The starting design is a 120-residue nanobody, modelled against the strands and neighbouring loops of a gliding motility-associated C-terminal domain-containing protein from Sphingobacteriales. All the structures and binding effects described here are computed predictions, not measurements.

The target, possibly a single domain of that protein: MTGGIANAFTPNGDGINDYWKIKGIENYTNGTVSVFTRDGRQVYQSKGYAVPFDGTFNGKQLPAGVYYYVIDLKSCNLISGNVTILR

The starting nanobody: QVQLQESGGGLVQPGGSLRLSCAASGSSFHIVEMGWYRQAPGKQREQVATIDSNGRTDYADSVKGRFTISRDNAKNTVYLQMNSLKPEDTAVYYCNALFIDRGLRLGESWGQGTQVTVSS

In silico complex, binder last:
Amino acid sequence: MTGGIANAFTPNGDGINDYWKIKGIENYTNGTVSVFTRDGRQVYQSKGYAVPFDGTFNGKQLPAGVYYYVIDLKSCNLISGNVTILR
Amino acid sequence: QVQLQESGGGLVQPGGSLRLSCAASGSSFHIVEMGWYRQAPGKQREQVATIDSNGRTDYADSVKGRFTISRDNAKNTVYLQMNSLKPEDTAVYYCNALFIDRGLRLGESWGQGTQVTVSS
């Protein structure tokens, strides 16, 4: 699962890499995905990754830069890392 | 809450070496990233080196090839091996950690800082 977590995406509306890709997450419907700014502000959360992270928060585009994620598959294995929004 | 304990600073001659250590402790946390930042008098604090939970590292251009960051995941401890030290490396070095708390929120902690002085 960790090998299928993209480290960057380009949410610019061109149909290419417009959302953050997490391969295999669809097999973990009770899992959660959260994304934060470095200062701890949550900018995304979902169960099952049903609506993929597209680099927006409250209807506005997030600034380009590095964001921090936590994936809780509910198997006691937290997966964390960072993802870069490129614009 | 995560507490950081730094050690290893000191006075060294140009060309010398030092190894900094920083251990993270506390209850119910998961480390996302640890690293070292430094601040010289009259300057802004700057990133020196970071290492994430996957072992991915990032270095300031000014220290590449001279400094090496490493992590002991079992001890939640990060090390900075500083070789070929120069007077411009003189600064207070701060340990930094990003962590996930029990509530699955991202938090940040800083150490108290350790002085590194490189002088002839």
């Amino acid at each position: 699962m960790t090998g299928g977590i993209a480290n960057a995406f380009t949410p610019n509306g061109d149909g290419i890499n417009d959302y953050w890709k997490i391969k295999g997450i669809e097999n973990y419907t009770n899992g959660t995905v959260s994304v934060f700014t470095r200062d701890g502000r949550q900018v995304y959360q979902s169960k099952g990754y049903a609506v993929p992270f597209d680099g927006t928060f409250n209807g506005k585009q997030l600034p380009a830069g590095v964001y921090y994620y936590v994936i809780d598959l509910k198997s006691c294995n937290l997966i964390s890392g960072n993802v870069t929004i490129l614009r | 809450q995560v507490q950081l304990q730094e050690s290893g600073g000191g006075l060294v001659q140009p060309g010398g070496s030092l190894r900094l250590s920083c251990a993270a402790s506390g209850s119910s946390f998961h480390i996302v990233e640890m690293g070292w930042y430094r601040q010289a008098p009259g300057k802004q604090r700057e990133q020196v080196a970071t290492i994430d939970s996957n072992g991915r590292t990032d270095y300031a251009d000014s220290v590449k090839g001279r400094f090496t960051i490493s992590r002991d995941n079992a001890k939640n401890t990060v090390y900075l091996q500083m070789n070929s030290l120069k007077p411009e490396d003189t600064a207070v070095y701060y340990c930094n950690a990003l962590f996930i708390d029990r509530g699955l929120r991202l938090g940040e902690s800083w150490g108290q800082g350790t002085q590194v002085t490189v002088s002839s």

Residues are numbered sequentially along each chain, without an antibody numbering scheme. Much of the binder gathers around the target's loop residue Arg38. Glu33 in CDR1 and Glu108 in CDR3 form salt bridges with it, while framework Tyr37 and CDR3 Asn96 add hydrogen bonds.

CDR3 also supplies nonpolar contacts: Leu98 and Leu106 lie against target Arg38 and Tyr68, Ile100 against target Val70, and Leu104 against target Leu78. A second cluster surrounds target Ser80, where the binder's His30 and Ser53 make hydrogen bonds and Val32 packs alongside. Each step below is compared with the parent sequence, meaning the best design up to that point.

The first step puts threonine in place of Leu104 in the binder's CDR3. Under this substitution, predicted binding to the target is worse. Leucine rests against target Leu78, a pairing of two greasy side chains. Threonine is shorter and carries a hydroxyl, so it probably covers that surface less well, though the variant cannot be positioned reliably enough to check.

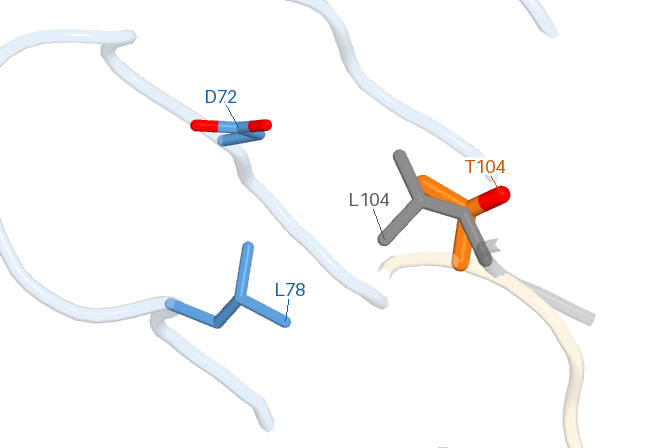
Threonine (orange) in place of binder Leu104 (gray), with target Asp72 and Leu78 in blue. Only one of the repeated predictions is pictured each time, with dashes for its possible hydrogen bonds; some don't hold up in repeat predictions, and the text doesn't count them.

Next come tyrosine in place of Asp52 in CDR2 and asparagine in place of Leu98 in CDR3. The binder bearing both is predicted to underperform the parent sequence by a wide margin. Asp52 only grazes target Asn82, whereas Leu98 sits against target Arg38 and Tyr68. A polar amide may be a poor substitute beside that aromatic ring, but there is no dependable model of the variant, and the bulky new tyrosine could also contribute.

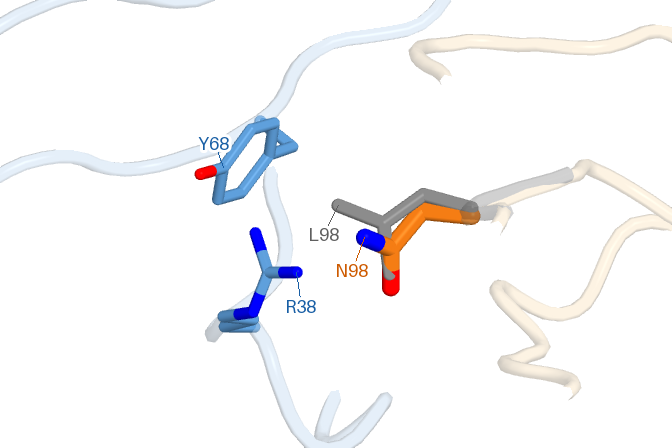
Asparagine in place of binder Leu98, overlaid on the earlier design's pose beside target Arg38 and Tyr68.

With tyrosine in place of Glu33 in CDR1 and histidine in place of Leu106 in CDR3, the target is expected to be engaged far less well than by the parent sequence. Glu33 pairs its charge with target Arg38, and Leu106 nestles among target Phe36, Arg38, Gly40 and Tyr68. The variant gives up the charge and brings a polar ring to the packing site. Either could explain why it settles into no clear binding arrangement.

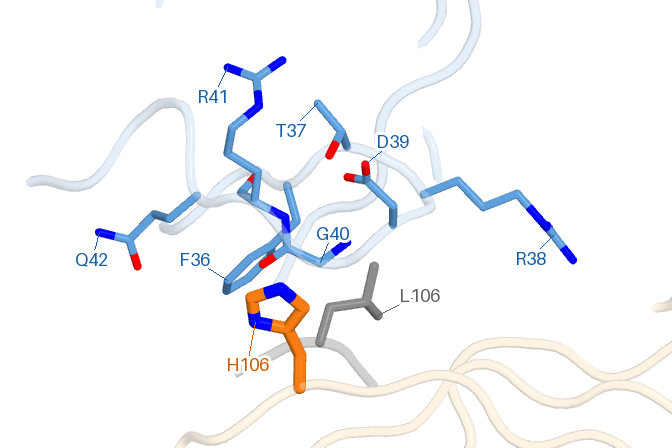
Histidine in place of binder Leu106, overlaid on the earlier design's pose beside the target stretch from Phe36 to Gln42.

Step four tries leucine in place of Val32 in CDR1. Under this substitution, computed binding is much worse. Valine packs against target Ser80, and the leucine variant yields no trustworthy contacts. Both side chains are hydrophobic, so shape is the likely issue: a compact, beta-branched residue may fit against the strand where a longer one does not.

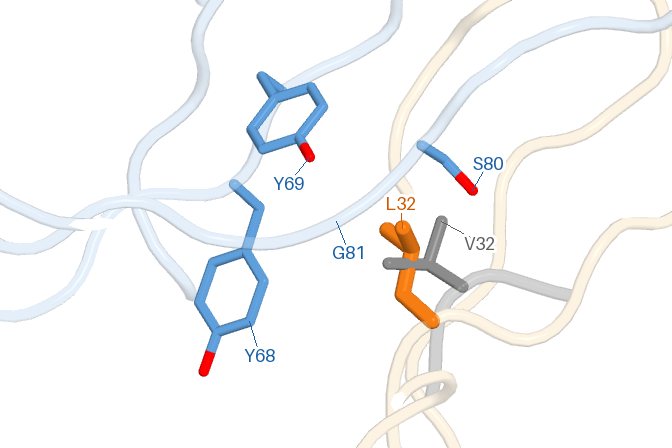
Leucine in place of binder Val32, with target Tyr68, Tyr69, Ser80 and Gly81.

The binder bearing arginine in place of Gly103, in CDR3, is predicted to outperform the parent sequence. Neither residue keeps a consistent contact with the target, so the contacts do not explain the gain. Replacing a flexible glycine might limit the shapes the loop can take, but that is conjecture. Arg103 is carried forward.

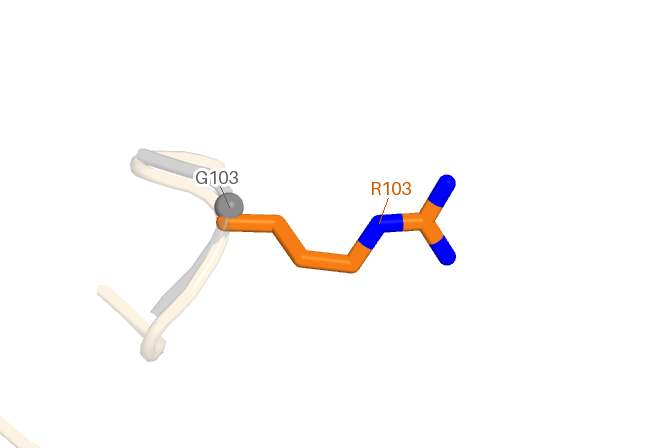
Arginine in place of binder Gly103, with no target residue near enough to be drawn.

Step six changes two neighbours in CDR2, with aspartate in place of Ser53 and serine in place of Asn54. With these installed, the modelled binder engages the target less well than the parent sequence does. Ser53 hydrogen bonds to both the backbone and the side chain of target Ser80, and aspartate loses the backbone bond. Ser54 also gives up the light contact that asparagine has with target Tyr69 and Ser80. Both changes plausibly loosen the hold on this strand.

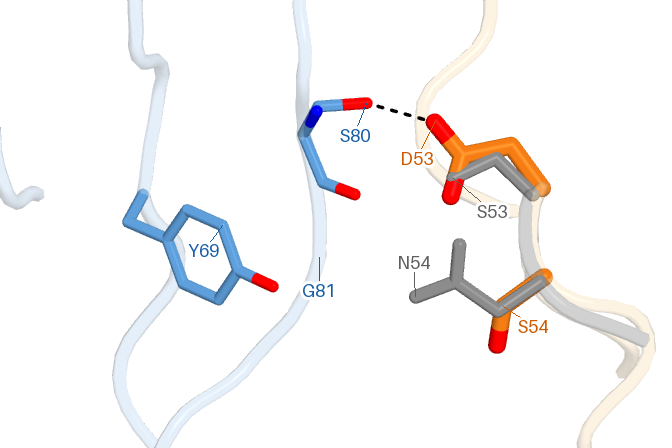
Aspartate in place of binder Ser53 and serine in place of Asn54, with target Tyr69, Ser80 and Gly81.

The next pair is leucine in place of Arg56 in CDR2 and arginine in place of Leu98 in CDR3. Under these substitutions, binding is predicted to be far worse. Arg56 only brushes target Asn7 and Asn82, while Leu98 lies directly against target Arg38 and Tyr68. A positive charge at position 98 could repel the target's arginine, although with two changes and no reliable structure the cause stays open.

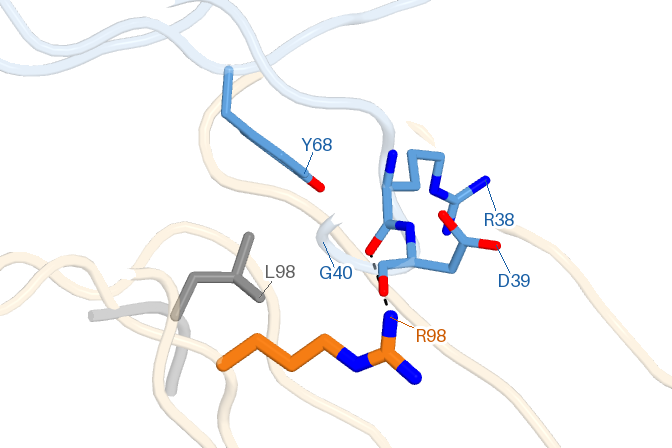
Arginine in place of binder Leu98, with target Arg38, Asp39, Gly40 and Tyr68.

Step eight stays within CDR3, using methionine in place of Leu98 and isoleucine in place of Leu106. The binder bearing them falls well short of the parent sequence in predicted binding. Both leucines press on target Arg38 and Tyr68, and the variant's placement is uncertain. Since the replacements are nonpolar and similar in size, this patch seems to be sensitive to side-chain shape at one or both positions.

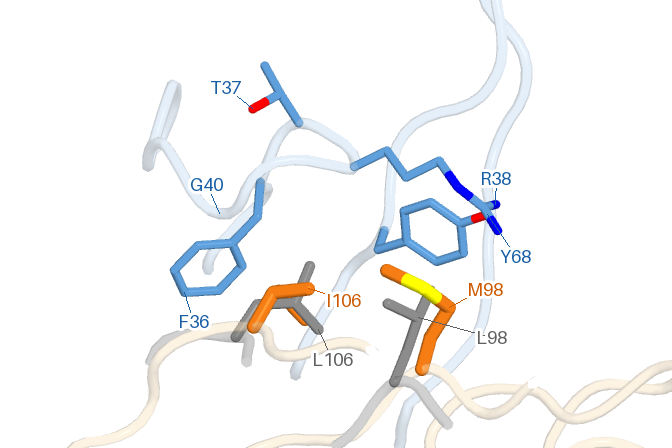
Methionine in place of binder Leu98 and isoleucine in place of Leu106, with target Phe36, Arg38, Gly40 and Tyr68.

With glutamine in place of Asn54 in CDR2 and glutamine in place of Glu108 in CDR3, the target is predicted to be engaged better than by the parent sequence. Gln54 skims target Tyr69 and Ser80 much as asparagine does. Gln108 trades a salt bridge with target Arg38 for a faint contact. These contacts do not account for the improvement, but they suggest that this salt bridge is dispensable while the binder keeps Glu33. Both glutamines join Arg103 in the parent sequence.

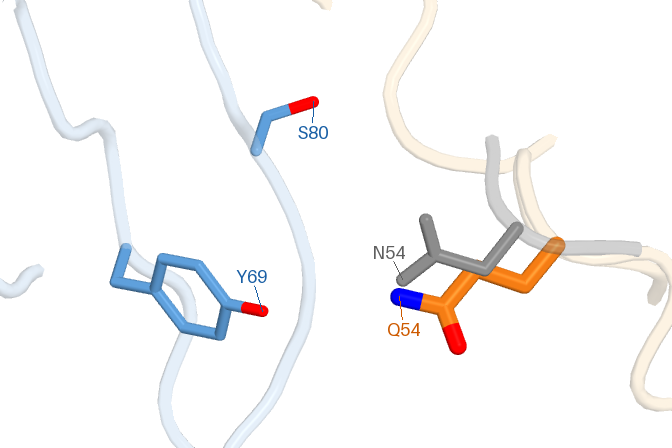
Glutamine in place of binder Asn54, with target Tyr69 and Ser80.

Step ten brings tyrosine in place of Arg56 in CDR2 and tryptophan in place of Asn96 in CDR3. Under this pair, computed binding drops sharply. Arg56 has only glancing contact with target Asn7 and Asn82, but Asn96 hydrogen bonds to target Arg38. Tryptophan lacks asparagine's acceptor oxygen and needs much more room, so it may disturb that site. No convincing complex emerges to show whether it does.

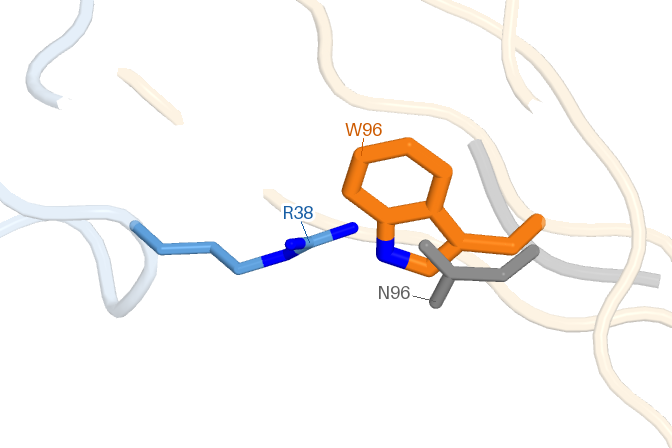
Tryptophan in place of binder Asn96, with target Arg38.

The same positions then take lysine in place of Arg56 and arginine in place of Asn96. The binder bearing these is expected to do far worse than the parent sequence. Lysine preserves the charge near target Asn7 and Asn82, whereas arginine replaces a hydrogen-bond partner of target Arg38 with a long side chain of like charge. Crowding or repulsion there is a reasonable guess, since the new contacts cannot be read with any certainty.

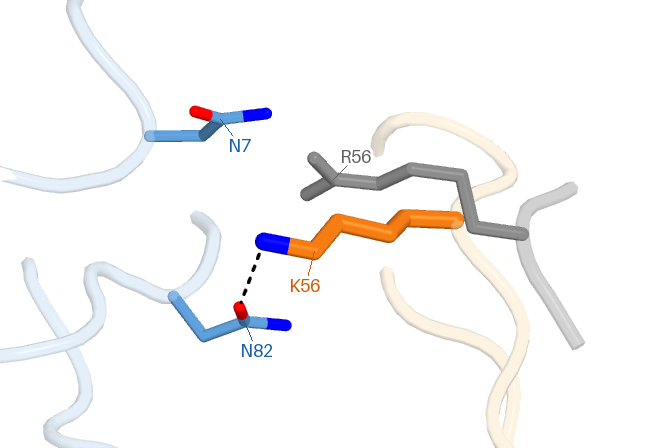
Lysine in place of binder Arg56, with target Asn7 and Asn82.

With tryptophan in place of Leu106 in CDR3, predicted engagement of the target is worse than for the parent sequence. Tryptophan still packs against target Phe36, Arg38, Gly40 and Tyr68, and it adds a hydrogen bond to the backbone of Arg38. The binder's Ile100 also gains contact with target Phe36. The contacts alone do not explain the loss. Perhaps leucine simply matches the shape of the site better, and the extra interactions cannot make up for that.

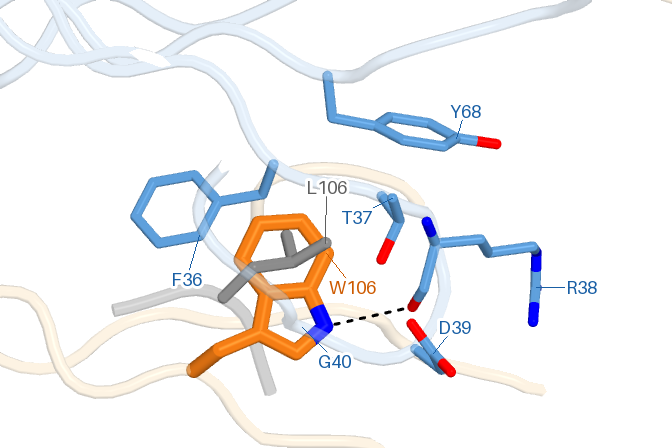
Tryptophan in place of binder Leu106, with target Phe36, Arg38, Gly40 and Tyr68.

Step thirteen combines asparagine in place of Ser53 in CDR2 with phenylalanine in place of Leu106 in CDR3. Under these substitutions, modelled binding is far worse. Ser53 only lightly meets target Ser80 in the current parent's model, and asparagine makes a hydrogen bond there. Phenylalanine keeps leucine's partners, target Phe36, Arg38, Gly40 and Tyr68. No lost contact accounts for the result, though either larger side chain may fit less comfortably.

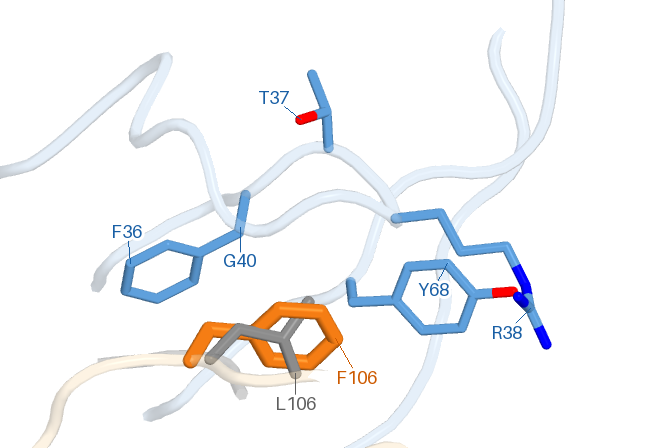
Phenylalanine in place of binder Leu106, with target Phe36, Thr37, Arg38, Gly40 and Tyr68.

The binder bearing aspartate in place of Val32 in CDR1 and lysine in place of Leu106 in CDR3 is predicted to trail the parent sequence badly. In the parent, Val32 rests on target Ser80 and Gly81, and Leu106 occupies its site beside target Phe36, Arg38 and Tyr68. The variant finds no settled position. Burying a charge costs favourable interactions with water, which probably compounds the loss of two well-fitted nonpolar side chains.

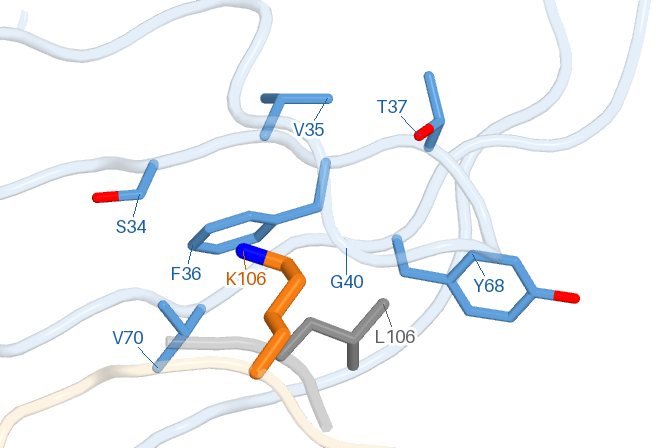
Lysine in place of binder Leu106, overlaid on the earlier design's pose near target Phe36, Gly40, Tyr68 and Val70.

Next are asparagine in place of Asp52 in CDR2 and histidine in place of Gly107 in CDR3. With both present, the target is expected to be engaged better than by the parent sequence. Where aspartate only grazes target Asn82, asparagine forms a hydrogen bond, perhaps because its amide can donate as well as accept. The binder's Arg56 also comes to rest against target Asn7. Position 107 has no lasting target contact before or after, although an indirect contribution from histidine cannot be excluded. Both substitutions are carried forward.

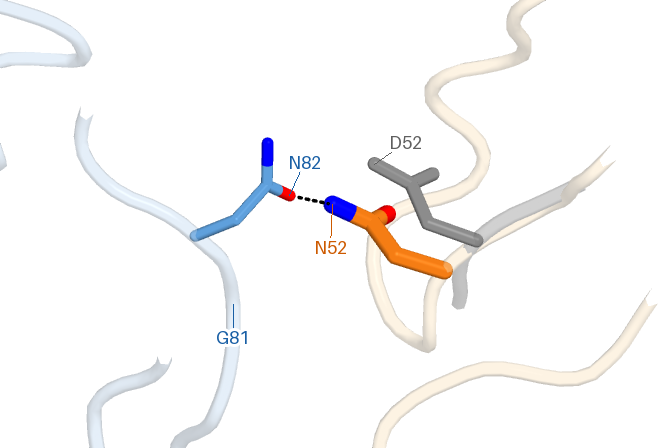
Asparagine in place of binder Asp52, with target Gly81 and Asn82.

Step sixteen tests lysine in place of Arg56 in CDR2 on its own. Under this substitution, predicted binding is essentially unaffected. Arginine now both packs against target Asn7 and hydrogen bonds to it, while lysine merely brushes target Asn82, so the Asn7 contact appears to add little. The result also points to arginine at position 96 as the likelier problem in step eleven, although the parent has changed since then. Arg56 stays.

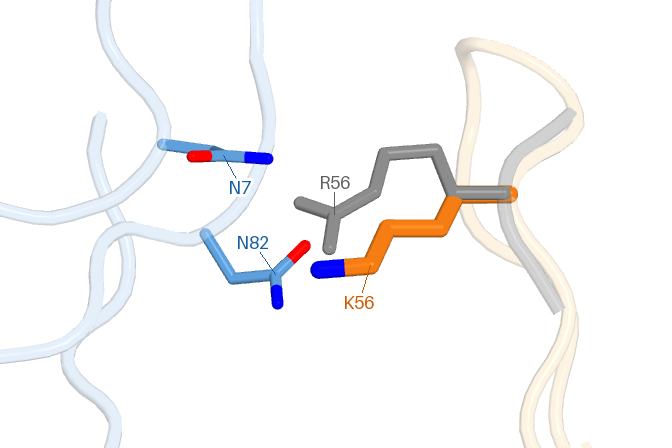
Lysine in place of binder Arg56, shown beside target Asn7 and Asn82.

Step seventeen puts proline in place of Leu104 and arginine in place of Leu106, both in CDR3. The binder bearing them greatly underperforms the parent sequence in the prediction. Leu104 covers target Leu78, and Leu106 lies against target Phe36, Arg38 and Gly40. Proline may bend the loop, and arginine brings a positive charge close to the target's own, but the variant gives no credible structure to distinguish these effects.

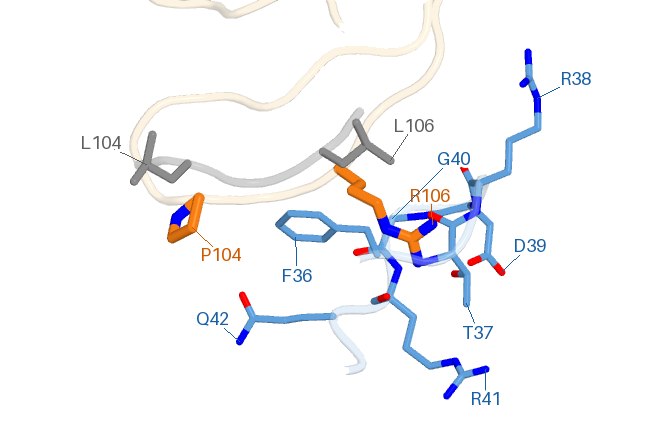
Proline in place of binder Leu104 and arginine in place of Leu106, overlaid on the earlier design's pose beside target Phe36 through Gln42.

The best design overall is the one from step fifteen: QVQLQESGGGLVQPGGSLRLSCAASGSSFHIVEMGWYRQAPGKQREQVATINSQGRTDYADSVKGRFTISRDNAKNTVYLQMNSLKPEDTAVYYCNALFIDRRLRLHQSWGQGTQVTVSS

It differs from the start by Asn52, Gln54, Arg103, His107 and Gln108, and it is predicted to bind far better, with a confidently modelled interface. In that model, binder Gln54 hydrogen bonds to target Tyr69 and the backbone of Ser80, and binder Arg105 hydrogen bonds to target Gln42.

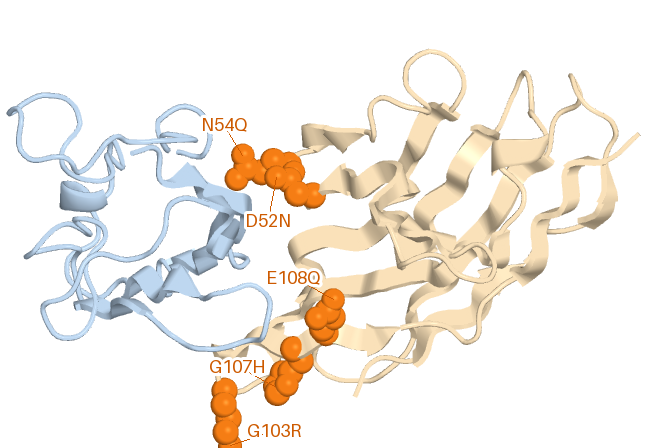
The whole final complex, with the target in pale blue, the binder in pale orange and the side chains that differ from the start as orange spheres.

The predictions favor a binder that surrounds target Arg38 with an acid at position 33, hydrogen-bond partners at Tyr37 and Asn96, and leucines at 98 and 106. Much of that evidence comes from paired substitutions, and Tyr37 is never varied. Nonpolar Ile100 and Leu104 cover target Val70 and Leu78. Along the target strand from Ser80 to Asn82, the favored binder has His30, a compact valine at 32, a small serine at 53, and neutral amides at 52 and 54.

There appears to be room for change at binder positions 56, 103, 107 and 108. The designs predicted to fare poorly are chiefly those that bring bulk or positive charge close to target Arg38, enlarge the binder's Val32 or Ser53, or replace its packing leucines, even with other hydrophobic residues.